Engineer: The target is an MmcQ/YjbR family DNA-binding protein from Oscillospiraceae: MTKEEYLEFCGNLGGAVLDSPFSDDFESVVARHSAGRKWFALVMKLGEKWVVNLKCEPLEADFLRKIYEGVIPAYHMNKTHWNTVFLDSDVPRAEIERMTLASFALTEKKIRTGKNREILPK

The starting design is an 83-residue minibinder: NIYYGKLANYLPLLNKPFSDAQVSQVIELGKEIVKRLEELSDEELEKTIAVLQHAFDSTDSDDQDILWSQIKKVYKVKERRAQ

A model of the two together, with the target as the first chain:
């Protein structure tokens, strides 16, 4: 999956915006919720390769690292809650998209209007 | 480094999300710490990263951009020392 294909996927998600908020890094792209602006993905270069950093439940993060060479503990982010995923690796596009949607859900701020909704990690 | 000493007070508090006030305080301390990173030991750099990462995970605003920039600066020093 190319960087451009990945960014197009993120841009087509409802409630997502892409920006590059760094004055010293014009290549990296943040995918964030349009409401509240929380990050759900960071697209960046790691060496010569494009990666995406994605939030993940700790047990699933550990599992994915064991089955894919292209999934490693997050670069510079909290390694318990984030993975680094190589876009051009043994990770299928469908799996990168699924992991992105999972990160989007984990980072979505929930408005507490109904009781017994329990699924918002902070 | 007096700013690191204040930041280190957050290390026992990593078991739950920081409040908005705590995130703001961590950001302000981080601004001062990144000016003098060479004064910190490798252990102090690692502890600074842990607090900044926790603040990053605790907030849902443009503060994540600031915290990421601070984290990168600390890692840059840490990586240079490891070469």
């Amino acid at each position: 999956m190319t960087k451009e294909e990945y960014l197009e996927f993120c841009g087509n998600l409802g409630g997502a915006v892409l920006d590059s908020p760094f004055s010293d890094d014009f290549e990296s792209v943040v995918a964030r919720h349009s409401a509240g602006r929380k990050w759900f993905a960071l697209v960046m270069k790691l060496g010569e390769k494009w990666v995406v950093n994605l939030k993940c439940e700790p047990l699933e993060a550990d599992f994915l690292r064991k089955i894919y060479e292209g999934v490693i503990p997050a670069y510079h982010m909290n390694k318990t809650h984030w993975n680094t995923v190589f876009l051009d690796s043994d990770v299928p596009r469908a799996e990168i998209e699924r992991m992105t949607l999972a990160s989007f859900a984990l980072t979505e701020k929930k408005i507490r209007t109904g009781k017994n909704r329990e699924i918002l990690p902070k | 480094n007096i700013y690191y000493g204040k930041l280190a007070n957050y290390l026992p508090l990593l078991n739950k999300p920081f409040s908005d006030a705590q995130v703001s305080q961590v950001i302000e301390l981080g601004k001062e710490i990144v000016k003098r990173l060479e004064e910190l030991s490798d252990e102090e750099l690692e502890k600074t990263i842990a607090v900044l990462q926790h603040a990053f995970d605790s907030t849902d605003s443009d503060d994540q951009d600031i915290l990421w920039s601070q984290i990168k600066k600390v890692y840059k020093v840490k990586e240079r020392r490891a070469q």

Where do they meet?

Analyst: Binder helices 3 and 4 and their connecting loop cover a site made mostly of loops. Binder F56 and W68 lie against target W39 and M77, while binder D62 and D65 pair with target R32. Binder Q53 hydrogen-bonds to the backbone of target H76 and M77. Every structure and effect on binding here comes from computation, not experiment.

Engineer: Is the first step, Q53L/D60E/I71V, bad news for binding?

Analyst: Yes, it is predicted to be bad news. Leucine cannot make glutamine's hydrogen bonds to the target backbone, and the shorter valine hardly reaches target H76. Position 60 still rests against target K38. No single substitution can be blamed.

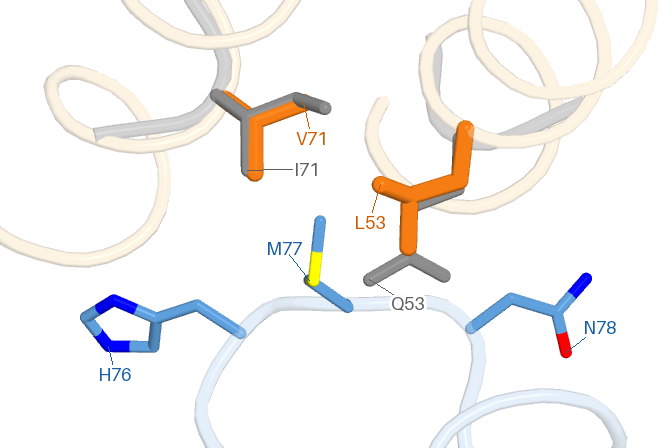
Q53L and I71V near target H76, M77 and N78, with old side chains gray, new ones orange and target residues blue. Throughout, dashed lines are the polar contacts of just the one model drawn; the text counts only contacts that most of the models share.

Engineer: If I71L were the only difference, would binding remain the same?

Analyst: No, it is expected to decrease. Isoleucine on helix 4 sits against target H76, whereas leucine only grazes it. They are equal in size, so shape probably matters.

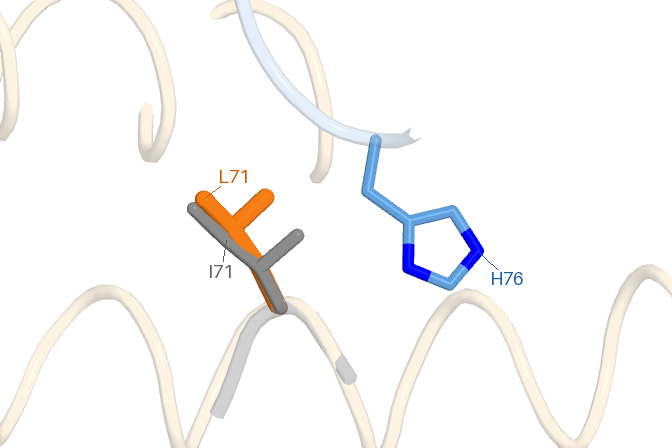
I71L beside target H76.

Engineer: Does binding survive Q53H intact?

Analyst: Yes, and predicted binding improves, making this the current lead. On helix 3, histidine keeps the hydrogen bond to the backbone of target H76 and the packing against M77 and N78, but drops the bond to M77. Its ring may fit better, though the contacts alone don't explain the gain.

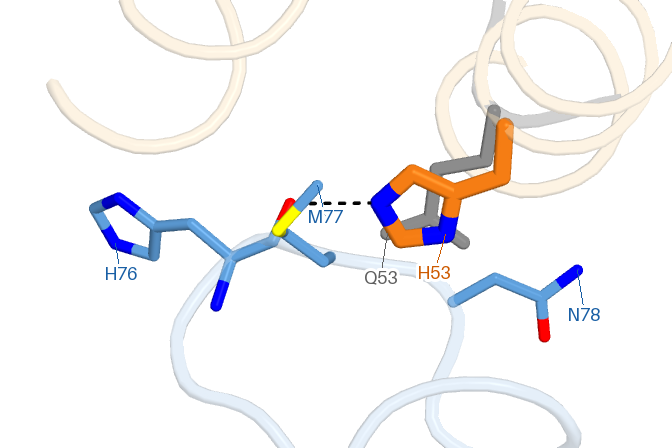
Q53H with target H76, M77 and N78.

Engineer: Predict the outcome of F56T on complex formation.

Analyst: It is predicted to be strongly disfavoured. Phenylalanine nestles against target W39, M77 and W82. Threonine loses that packing, and the binder sits differently, with a backbone hydrogen bond from T56 to target K38. The large ring seems to anchor helix 3.

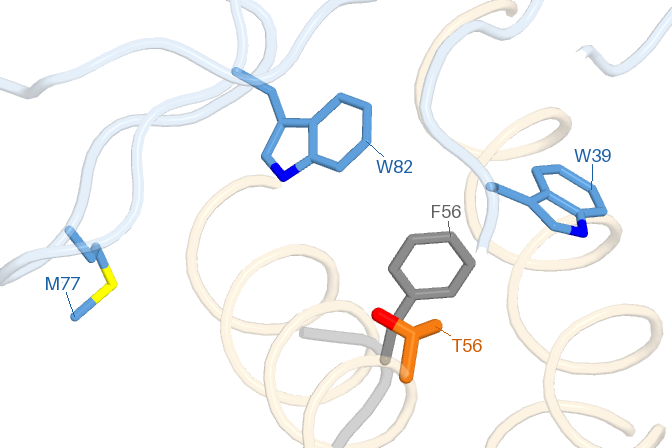
F56T with target W39, M77 and W82.

Engineer: Say what Y3I/H53K/D65E does to the interaction.

Analyst: It greatly loosens the modelled interaction. Binder Y3 has no stable target contact to lose, while H53 bonds to target H76, and binder D65 to target R32 and W39. The variant cannot be placed reliably, so its contacts offer no explanation.

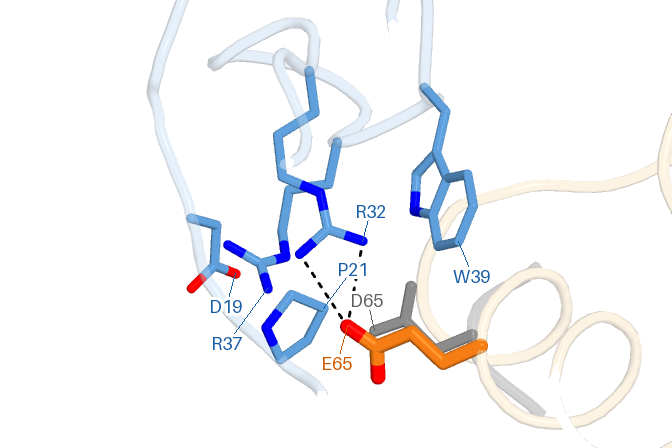
D65E with target D19, P21, R32, R37 and W39.

Engineer: Is H53F/D60N/D65G an upgrade?

Analyst: No, a large predicted downgrade. Phenylalanine loses the hydrogen bond to target H76, asparagine leaves target K38, and glycine gives up the bonds to target R32 and W39. The binder also shifts, further obscuring each substitution's share.

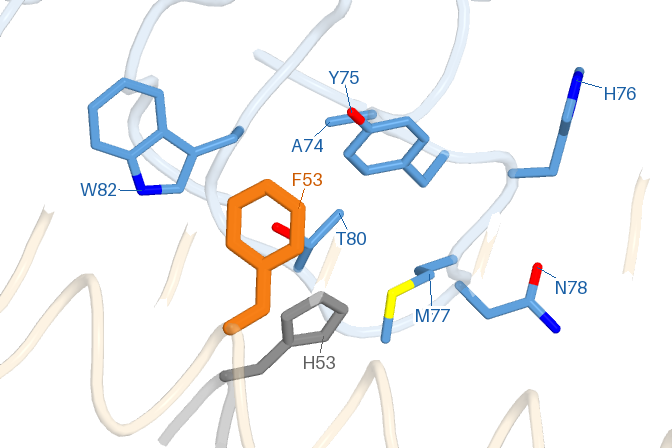
H53F amid target residues including H76, M77, N78 and W82.

Engineer: Is D62T/Q64M/D65N bad news for binding?

Analyst: Yes, very bad news in the prediction. Removing both acids from helix 4 removes their salt bridges to target R32 and R37. Methionine keeps glutamine's packing but loses its hydrogen bond to the backbone of target W39. Lost charge is a plausible cause, though not isolated.

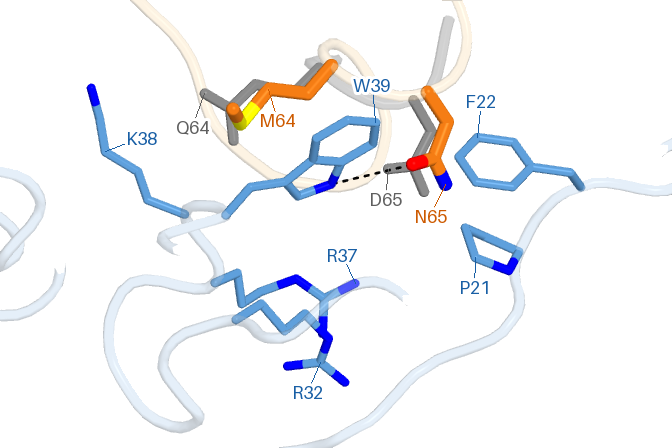
D65N and Q64M near target P21, R32, K38 and W39.

Engineer: With S61E as the only difference, would binding remain the same?

Analyst: Yes, computed binding stays about the same. Either loop residue merely brushes target G36, and the added acid finds no partner. The current lead keeps serine.

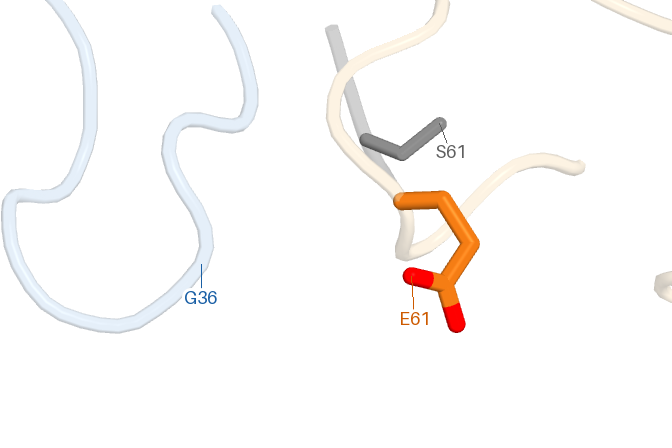
S61E beside target G36.

Engineer: Does binding survive Q64R intact?

Analyst: No, it is predicted to weaken sharply. Arginine still lies against target K38 and W39, but loses the hydrogen bond to W39's backbone and brings a positive charge near K38. Both probably hurt, despite a new salt bridge from binder K72 to target D25.

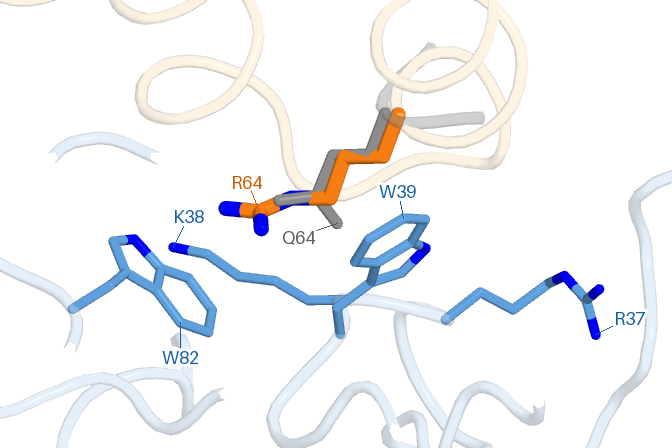
Q64R with target R37, K38, W39 and W82.

Engineer: Predict how D57A/K72L/Y75D affects complex formation.

Analyst: It is predicted to be heavily disfavoured. Alanine loses the hydrogen bonds to target N78 and W82, and leucine the salt bridge to target D24. The new aspartate bonds to target H76, but binder E79 stops doing so. The lost polar links may together outweigh that gain.

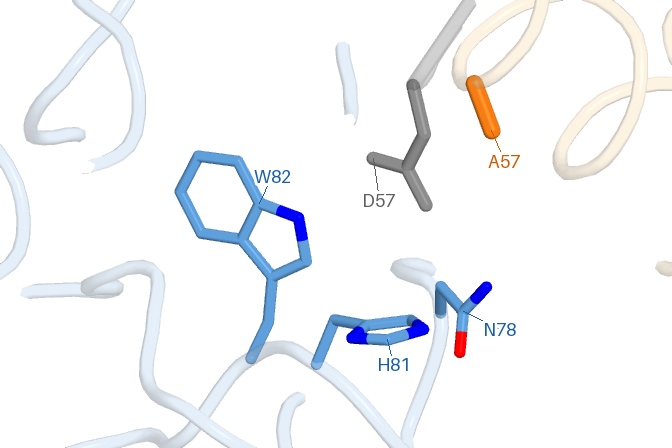
D57A with target N78, H81 and W82.

Engineer: Say what H53F alone does to the interaction.

Analyst: It loosens the computed interaction greatly. Phenylalanine touches target H76 and M77 but cannot hydrogen-bond to H76's backbone, as histidine and glutamine both do. A ring without a polar group appears insufficient here.

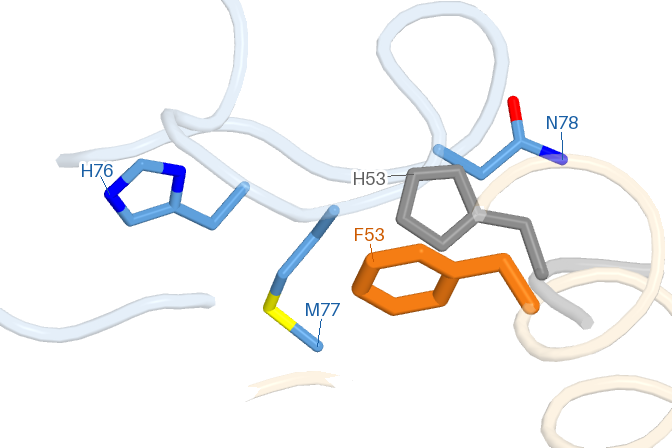
H53F with target H76, M77 and N78.

Engineer: Is H53Q/T59A/D62E an upgrade?

Analyst: No, a predicted downgrade. Restoring glutamine reverses the earlier gain, which may be explanation enough. Glutamate at 62 also keeps the salt bridge to target R37 but loses R32, while position 59 still only skims target K38.

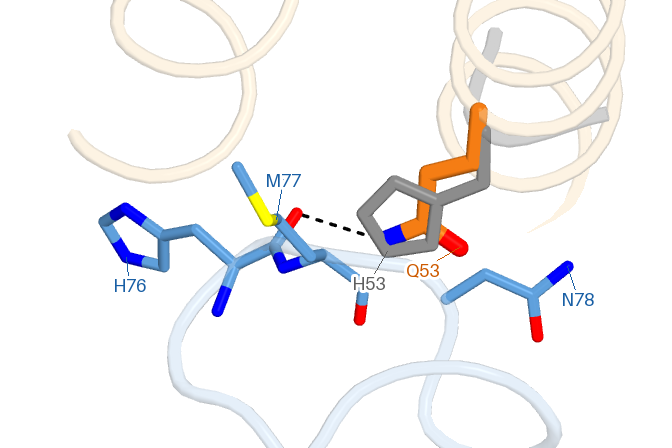
H53Q with target H76, M77 and N78.

Engineer: Is D65G alone bad news for binding?

Analyst: Yes, predicted binding falls. Glycine gives up the salt bridge to target R32, the hydrogen bond to W39 and the packing against P21. It may also make helix 4 less stable.

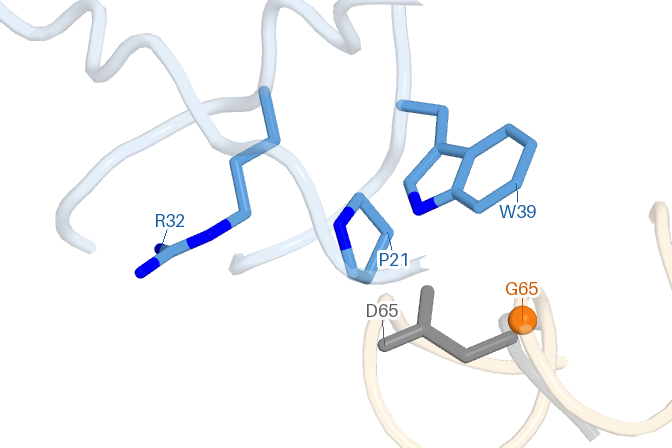
D65G with target P21, R32 and W39.

Engineer: If T59A/D60E/S69Q were the only difference, would binding remain the same?

Analyst: No, it is expected to increase, and all three join H53 in the current lead. Binder A59 gains a backbone hydrogen bond to target K38, against which position 60 still rests. Glutamine at 69 hydrogen-bonds to target D24, where serine has no lasting contact. T59A and D60E each appear in a losing step too, so credit belongs to the combination.

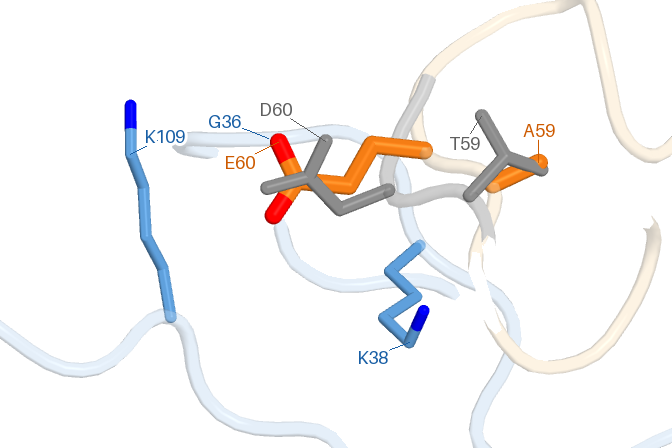
D60E and T59A with target G36, K38 and K109.

Engineer: Does binding survive D65Y intact?

Analyst: No, modelled binding weakens. Tyrosine lies against target P21 and F22 but forfeits aspartate's bonds to target R32 and W39. The extra packing apparently cannot replace them.

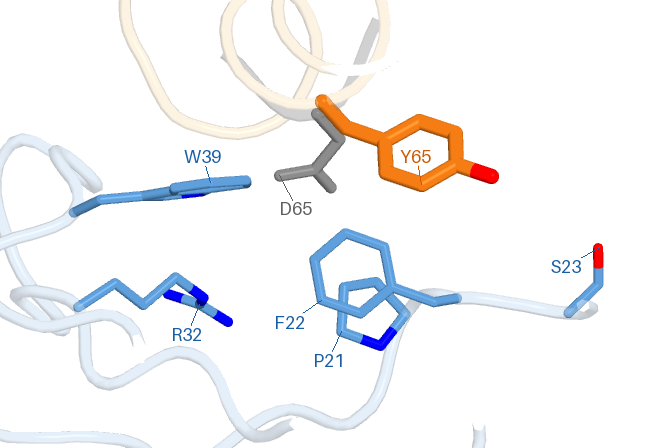
D65Y with target P21, F22, S23, R32 and W39.

Engineer: Predict the outcome of S58F/D65Y/W68Y on complex formation.

Analyst: It is predicted to be disfavoured. Position 65 again loses its polar bonds. The smaller ring at 68 keeps target F22, W39 and L42 but no longer spans to H76 and M77, while position 58 stays marginal. D65Y loses by itself, so the cost of W68Y is unclear.

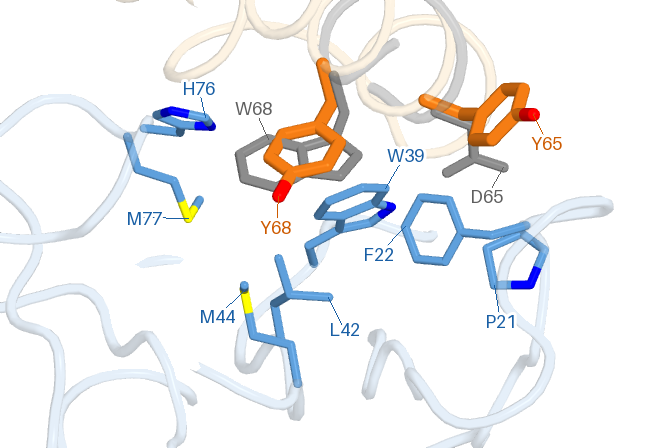
W68Y and D65Y near target P21, F22, W39, L42, H76 and M77.

Engineer: Say what S61G does to the interaction.

Analyst: It tightens the predicted interaction and enters the current lead. The backbone at 61 keeps its hydrogen bonds to target R32 and G36 and adds one to R37, while binder E60 settles against target G36. Glycine's flexibility probably lets the loop fit more closely.

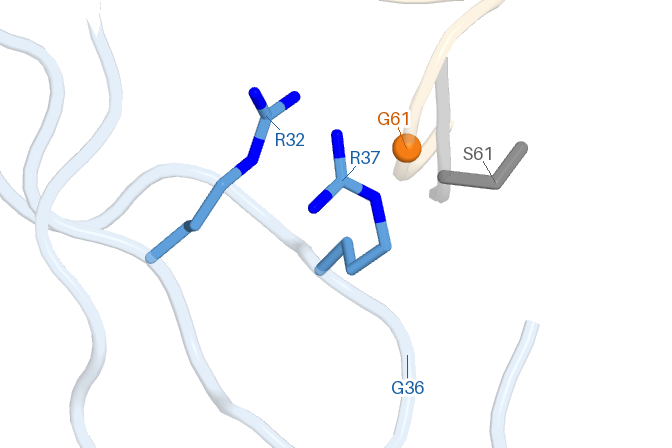
S61G with target R32, G36 and R37.

Engineer: Is I71R an upgrade?

Analyst: No, a large computed downgrade. Isoleucine now scarcely meets target H76, and arginine only brushes H76 and M77. However, binder H53 loses its hydrogen bond to the target backbone, suggesting that the long, charged side chain does indirect harm.

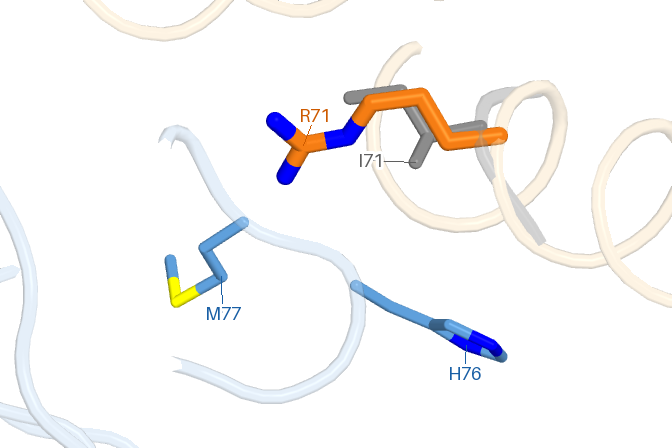
I71R with target H76 and M77.

Engineer: Is F56L/A59E/Y75F bad news for binding?

Analyst: Yes, predicted binding drops steeply. Leucine keeps target W39 but loses M77 and W82, and position 59 loses its backbone bond to target K38. Binder F75 still contacts target H76, though binder E79 loses its bond there. The lost packing at 56 echoes F56T, but this step doesn't isolate it.

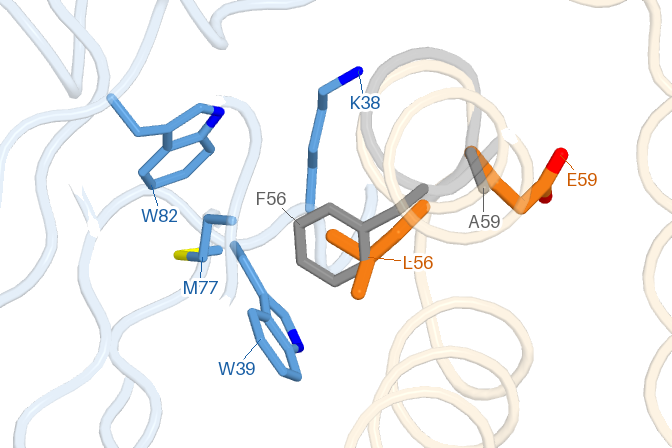
F56L and A59E with target K38, W39, M77 and W82.

Engineer: Which design is best overall?

Analyst: The one carrying Q53H/T59A/D60E/S61G/S69Q, with a confidently modelled interface and far better predicted binding than the start: NIYYGKLANYLPLLNKPFSDAQVSQVIELGKEIVKRLEELSDEELEKTIAVLHHAFDSAEGDDQDILWQQIKKVYKVKERRAQ

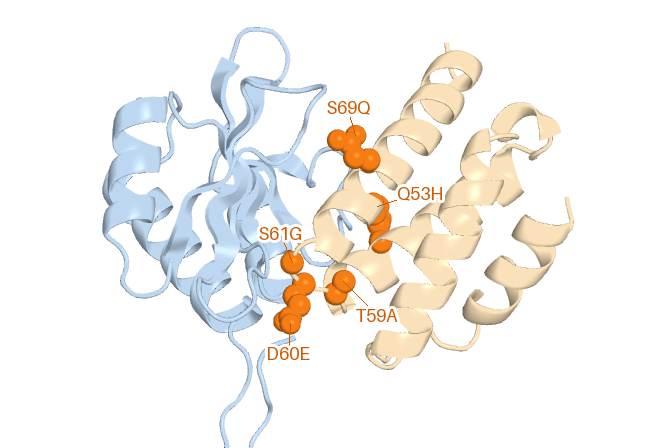
The final complex, with the target pale blue, the binder pale orange and side chains that differ from the start as orange spheres.

Engineer: What does this target want from a binder?

Analyst: The predictions favour an aromatic core surrounded by specific polar contacts. Binder F56 and W68 cover the patch around target W39 and M77, with firmer evidence for F56. Histidine at 53 and glutamine at 64 bond to the target backbone, and aspartate at 65 pairs with target R32 and W39. Binder D57 and D62 add polar links, though neither is tested alone.

They also favour glycine at 61, where the loop binds through its backbone, and A59, E60 and Q69 as a group. They argue against shrinking 56, putting phenylalanine at 53, removing the acid at 65, placing a positive charge at 64 beside target K38, or exchanging isoleucine at 71 for leucine or arginine.